# Reading a minibinder's interface with a cupin, edit by edit

The starting design was an 80-residue minibinder that laid two helices and their connecting loop across the strands of its target, a cupin type-2 domain-containing protein from Pseudomonadota.

Target sequence: MDERTDGQASAQQAGFAGVTRKVLERLPLPGNQQELMVVEVTYPPGGVAPLHRHPVAGAIYIVEGVAESAYGGDEPRQYRAGETLQDRADLPHTLFRNCDPERPLRFLTIYVLEPGRSYTLEP

Starting design: GLKEQIKVTFKEWPATKAYYVNRMAAVAEKLNYYPTGSKTFNALIKEIVAILNKYLPAMDALNAELDKLEAQLAIEEALQ

In silico complex, binder last:
């Protein structure tokens, strides 16, 4: 492993090449052991996520572009700006991609979880 | 003057942030009482998004105003 790598952190999970994530808010909640986490995520044109799953349920709100998503054996659906889809806990996110080969997809992820917990896991 | 305007906007920034953040936190606390994907859960998510849609432009506007004022001040000071 390259010891010179200073942990430029943001380099995210394997297989999410070209995806950027910007934490917009991390809000401690009263009753406490949890926080609301809102992340703005941008996929490059035609970007495809690897197979993954989430440890907790949450929501994705599409800001611009067109996403295609499916969980488990469900049929894929497309989601456009203003639409929301649910991240299902512990189900494989079998398809998630930017349908547009020329424009980015931008969306928000909205989760309530313990601080420091990752909202995305490998399969 | 510019310095006074910067001072005013700088005070507005945390107040505006707190207003929206507290509203989002109040809604987010309710999420854990409902099954994911239920009608109520989805309505709460949409409520959080509605707050974000007002919050983010408000903070962007304050940041842009501060950037503009600070740039103007730097130009004025460099001309002296």
């Amino acid at each position: 492993m390259d010891e010179r790598t200073d942990g430029q952190a943001s380099a995210q999970q394997a297989g999410f090449a070209g995806v950027t994530r910007k934490v917009l808010e991390r809000l401690p909640l009263p009753g406490n052991q949890q926080e609301l986490m809102v992340v703005e995520v941008t996929y490059p044109p035609g970007g495809v996520a690897p197979l993954h799953r989430h440890p907790v349920a949450g929501a994705i709100y599409i800001v611009e572009g067109v996403a295609e998503s499916a969980y488990g054996g469900d049929e894929p659906r497309q989601y456009r700006a203003g639409e929301t889809l649910q991240d299902r806990a512990d189900l494989p996110h079998t398809l998630f991609r930017n349908c547009d080969p020329e424009r980015p997809l931008r969306f928000l992820t909205i989760y309530v979880l313990e601080p420091g917990r990752s909202y995305t896991l490998e399969p | 003057g510019l310095k006074e305007q910067i001072k005013v906007t700088f005070k507005e920034w945390p107040a505006t942030k707190a207003y929206y953040v507290n509203r989002m936190a109040a809604v987010a606390e309710k999420l854990n009482y409902y099954p994911t994907g239920s009608k109520t859960f989805n309505a709460l998510i949409k409520e959080i998004v509605a707050i974000l849609n007002k919050y983010l432009p408000a903070m962007d506007a304050l940041n842009a105003e501060l950037d503009k004022l600070e740039a103007q001040l730097a130009i004025e000071e460099a001309l002296q």

On binder helix 1, V21 and M24 rested on target L27, A28 on target L29 and L36, and E29 on target P30. The binder's loop set T36 against target A57. On helix 2, I45 met target A59 and I110, V49 met target Y61, and L52 met target V38. Binder N32, N42 and Y55 hydrogen-bonded to target Q34, Q86 and E25, respectively.

All structures and binding outcomes here were computed, not measured.

## Step 1: M24->H and T36->L

Judged against the starting design, M24->H with T36->L diminished predicted binding. The variant could not be placed reliably, so its contacts were unknown. Histidine may have been too polar to replace methionine against target L27, but the edits were not separated. Neither was kept.

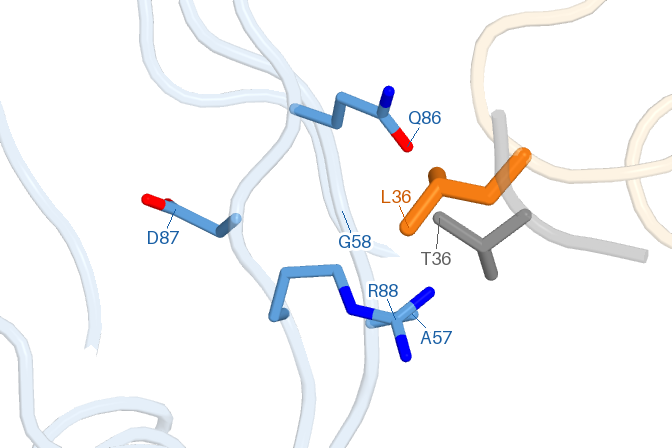
T36->L near target A57, Q86 and R88, with the old side chain gray, the new one orange and target residues blue. Only one of the repeated predictions is pictured each time, with dashes for its possible hydrogen bonds; the text goes by what most predictions agree on, which may be fewer bonds.

## Step 2: E29->W

The call for E29->W was that predicted binding stayed about flat. Glutamate had leaned on target P30, whereas tryptophan found no lasting partner, and binder N42 lost its hydrogen bond to target Q86. Apparently neither contact mattered much. The edit was dropped.

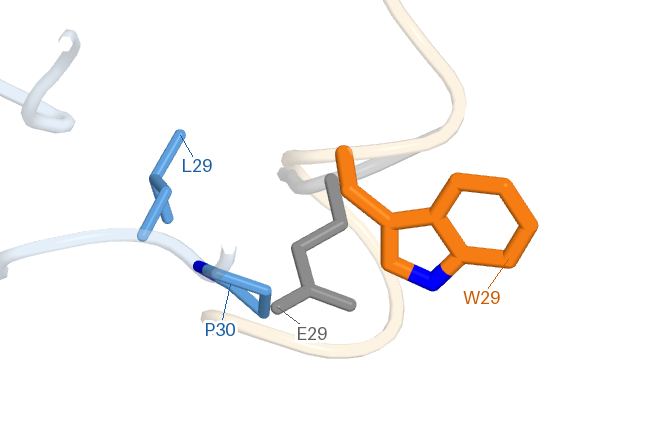
E29->W beside target L29 and P30.

## Step 3: A28->V and Y55->T

Together, A28->V and Y55->T greatly destabilized the modelled complex and were discarded. No trustworthy arrangement emerged. Valine may have crowded target L29 and L36, while threonine was probably too short to reach target E25 as tyrosine had.

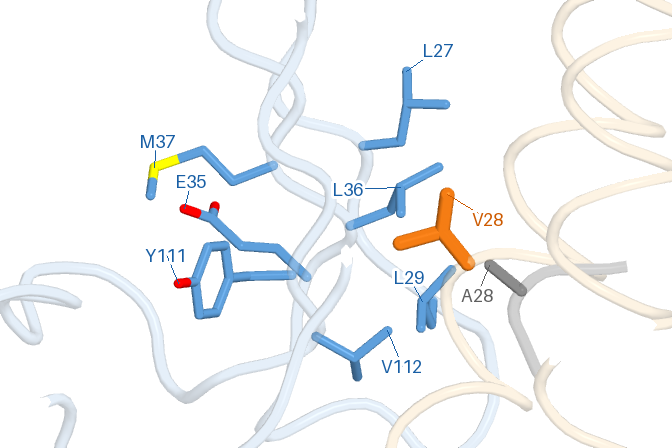
A28->V overlaid on the earlier design's pose, near target L27, L29, L36 and V112.

## Step 4: E29->V and Y55->K

E29->V with Y55->K was a large predicted improvement on the running best. Valine covered target L29 as well as P30, matching a nonpolar side chain to a nonpolar loop. Lysine replaced tyrosine's hydrogen bond to target E25 with a salt bridge, a pairing of opposite charges. Elsewhere, binder M24 moved from target L27 to E25, and the backbone of binder G37 took over from N42 in bonding to target Q86. Either edit could have driven the gain, and both were carried forward.

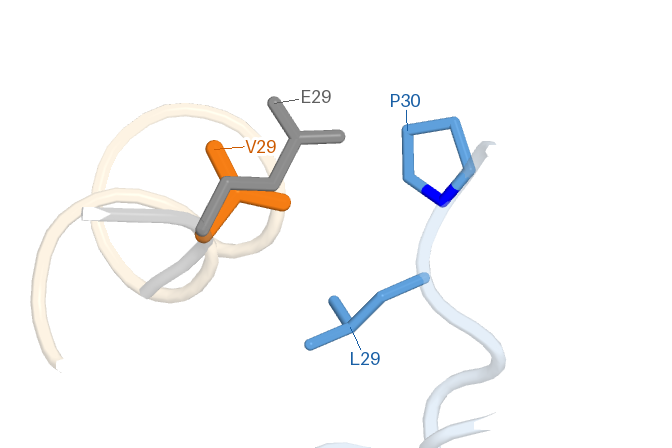
E29->V beside target L29 and P30.

## Step 5: I45->W

Against the running best, I45->W sharply diminished predicted binding and was rejected. Isoleucine had fitted against target A59 and I110, but the variant had no dependable placement. The bulky indole ring probably lacked room over these strands.

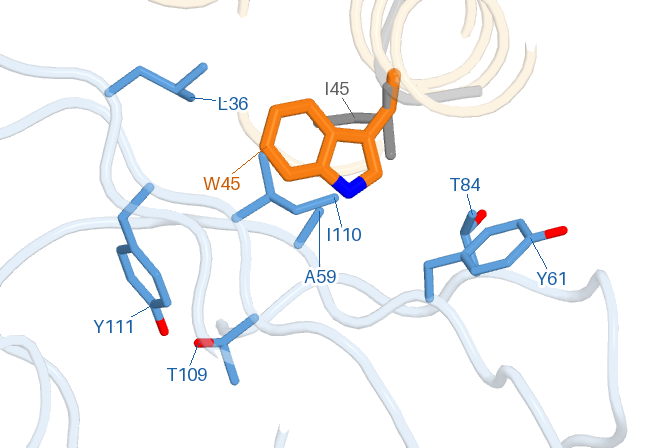
I45->W overlaid on the earlier design's pose, near target A59, Y61 and I110.

## Step 6: K55->Y and N63->M

For K55->Y with N63->M, predicted binding was down, and neither stayed. The salt bridge to target E25 reverted to a hydrogen bond, and the binder's loop lost contacts with target A57 and Q86. Binder position 63 had no steady partner before or after, making the lost charge the likelier, though unproven, cause.

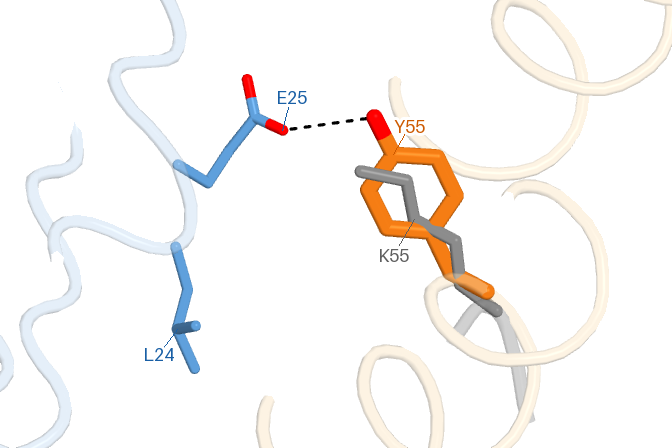
K55->Y beside target L24 and E25.

## Step 7: D67->Y

D67->Y left the modelled complex about as stable as before and was not retained. This far along helix 2, neither aspartate nor tyrosine engaged the target consistently, which may explain the indifference.

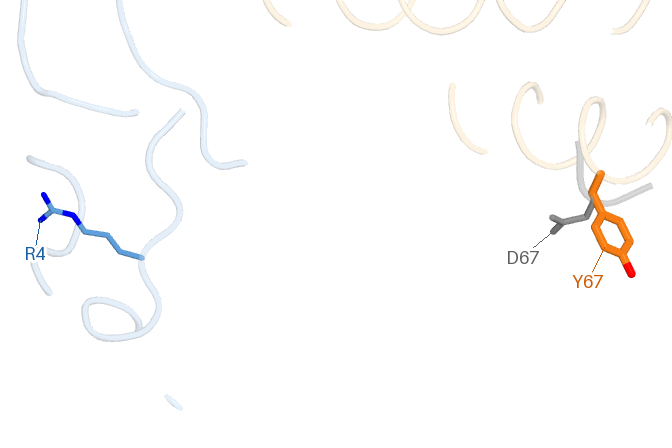
D67->Y shown with target R4.

## Step 8: F41->Y

F41->Y entered as a predicted improvement and joined the running best. Phenylalanine had rested on target A59 from helix 2, while tyrosine only grazed target G58, A59 and I110. Binder K46 gained contact with target Y61, and binder G37 lost its bond to target Q86. These contacts did not clearly explain the gain.

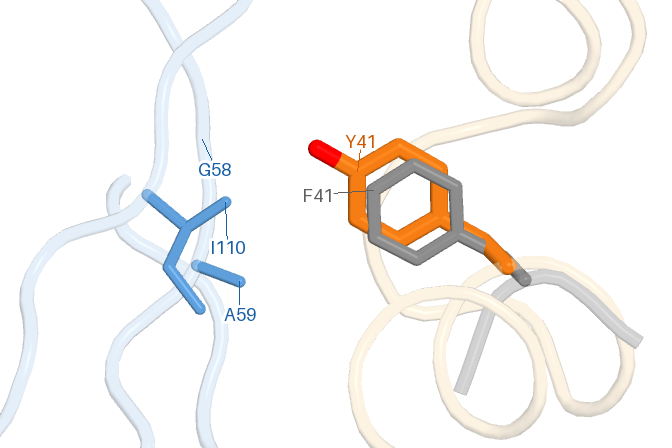
F41->Y near target G58, A59 and I110.

## Step 9: T36->Y and V49->N

Compared with the running best, T36->Y and V49->N weakened predicted binding, so both were dropped. Tyrosine lay against target Q86 and R88 but lacked threonine's hydrogen bonds to Q86. Asparagine traded valine's packing on target Y61 and L108 for hydrogen bonds to target T84 and the G82 backbone. The binder shifted, and its A28 left target L29 and L36. The new polar contacts seemingly could not repay the lost ones.

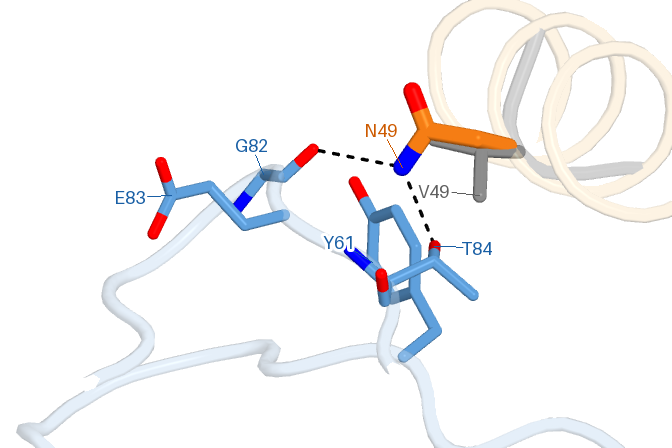
V49->N near target Y61, G82 and T84, with the old binder overlaid on the new pose.

## Step 10: A25->V

The prediction for A25->V was roughly flat binding, and alanine stayed. On helix 1, alanine had only brushed target L27, L29 and P30. Valine packed against them, and binder M24 regained target L27, yet the fuller contact brought no evident benefit.

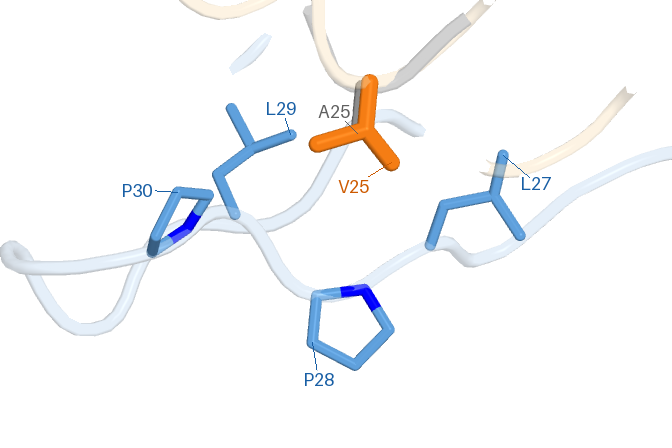
A25->V beside target L27, L29 and P30.

## Step 11: P14->K and A25->V

P14->K with A25->V stabilized the modelled complex, and both were carried forward. Valine again met target L27 and L29, while binder position 14 had no steady target contact in either form. Since A25->V alone had been neutral, the gain pointed to P14->K, by itself or in combination. Proline lacks the backbone hydrogen that helices use for bonding, so replacing it may have steadied helix 1.

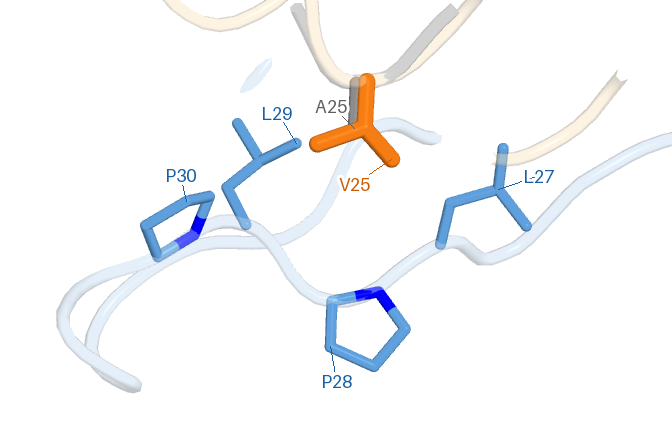
A25->V with target L27, P28, L29 and P30.

## Step 12: V25->I and L31->Y

V25->I with L31->Y marked a large predicted regression, and neither was kept. Isoleucine still met target L27 and L29, but tyrosine lost leucine's contact with target V112. Binder V29 also let go of target L29, and binder T36 lost packing and a hydrogen bond at target Q86. Either larger side chain could have unsettled helix 1 and the loop.

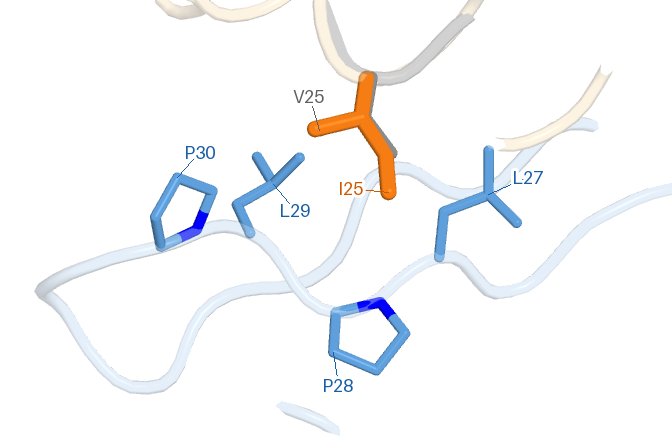
V25->I beside target L27, L29 and P30.

## Step 13: A28->V

Judged against the running best, A28->V alone reduced predicted binding and was set aside. Valine kept alanine's partners, target L29 and L36, but its neighbours suffered: binder V25 and V29 lost target L29, and binder L31 lost target V112. The branched side chain probably propped the helix away from the surface.

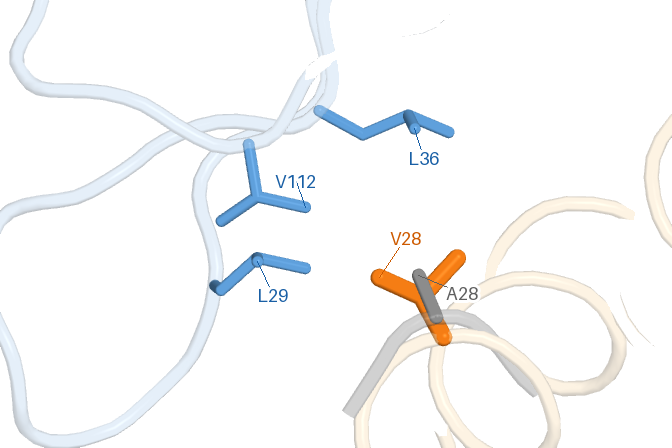
A28->V among target L29, L36 and V112.

## Step 14: K46->T and I48->W

The call for K46->T with I48->W was a steep fall in predicted binding, and both were rejected. On helix 2, lysine had lain along target Y61 and T84, and isoleucine against target L36. With no reliable structure for the variant, lost reach and tryptophan crowding both remained possible causes.

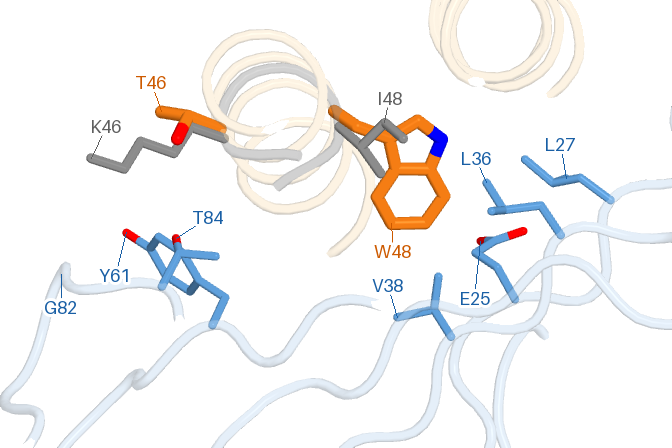
I48->W and K46->T near target L36, V38, Y61 and T84.

## Step 15: M24->V and I48->V

M24->V and I48->V strongly destabilized the modelled complex and were discarded. Binder V24 kept target L27 but no longer reached target E25, and binder V48 lost its hold on target L36. Shortening both side chains plausibly left the interface underfilled.

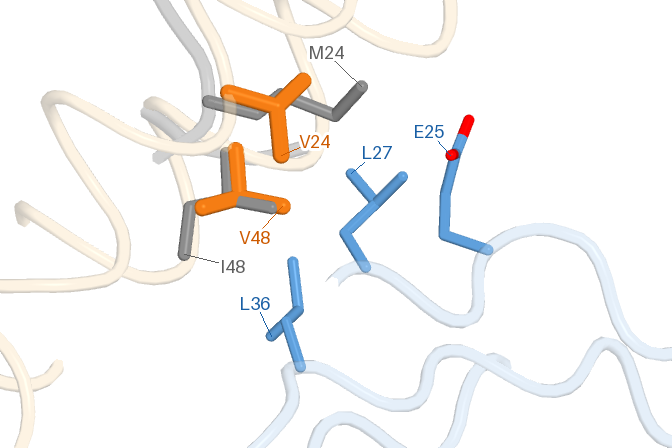
M24->V and I48->V near target E25, L27 and L36.

## Step 16: V21->I

V21->I registered essentially no predicted change from the running best and was not adopted. Both side chains rested on target L27, so the extra carbon seemed tolerated but unnecessary.

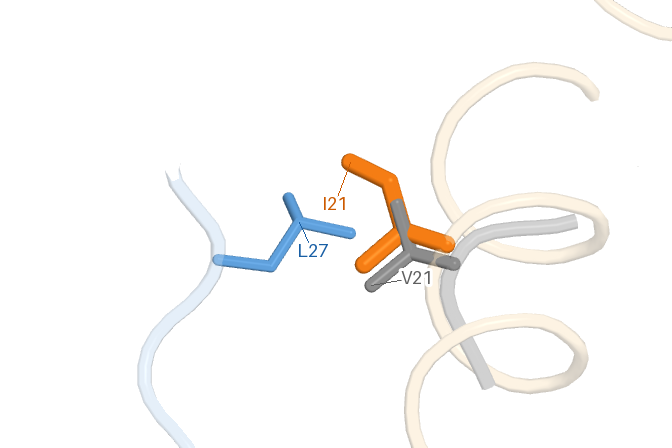
V21->I beside target L27.

## Step 17: I45->V

Against the running best, I45->V made little difference to predicted binding, and isoleucine stayed. Valine kept target A59 and gave up target I110. Read alongside step 5, this suggested a site that accepted trimming more readily than added bulk.

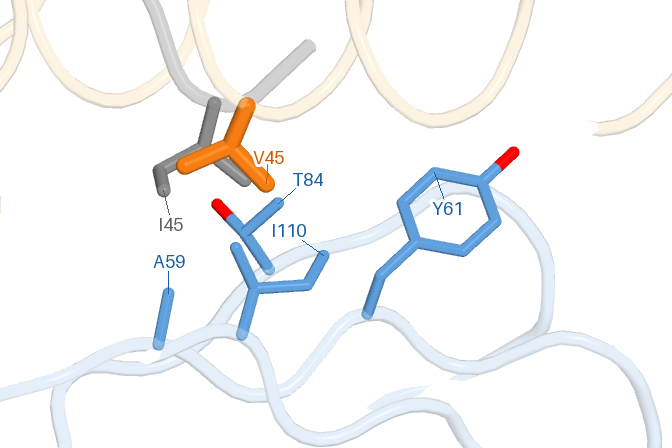
I45->V near target A59, Y61 and I110.

## Step 18: L56->W

For L56->W, predicted binding was about level, and the edit was left out. From helix 2, leucine had skimmed target L24, whereas tryptophan covered target L24 and L108 and hydrogen-bonded to target E25. Binder M24, V25 and V49 lost target E25, L27 and L108, respectively, so gains and losses may have cancelled.

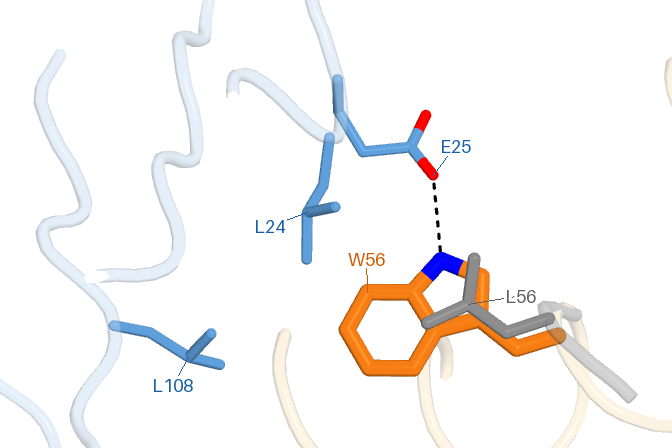
L56->W near target L24, E25 and L108.

## The overall best

The best design came from step 11 and carried P14->K, A25->V, E29->V, F41->Y and Y55->K. Its predicted binding was far better than the start's, and its interface was modelled with confidence.

Final design: GLKEQIKVTFKEWKATKAYYVNRMVAVAVKLNYYPTGSKTYNALIKEIVAILNKKLPAMDALNAELDKLEAQLAIEEALQ

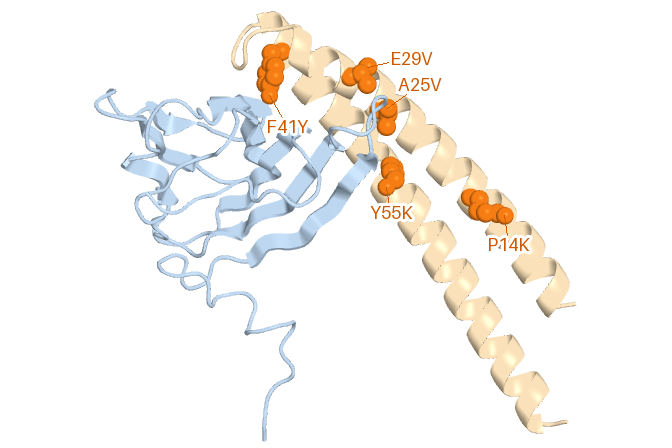
The final complex, with the target pale blue, the binder pale orange and side chains that differ from the start as orange spheres.

## What this target wants

The predictions favored modest nonpolar side chains over target L27, L29, P30 and L36: valine at binder positions 21, 25 and 29, with the longer M24 and the small A28. Binder L31 covered target V112. On helix 2, they favored isoleucine or valine at 45 against target A59, with binder I48 on target L36, and binder K46 and V49 on target Y61.

Around that core, the preferred design paired binder K55 with target E25 and hydrogen-bonded binder N32 and T36 to target Q34 and Q86. The predictions also favored tyrosine at binder position 41 and, alongside V25, lysine over proline at 14.

They argued most directly against valine at binder position 28 and tryptophan at 45. Replacing binder M24, L31, T36, K46, I48, V49 or K55 also fared poorly, but only in paired edits, so individual blame stayed uncertain. Added contact alone did not reliably improve predicted binding, particularly when neighbouring residues lost theirs.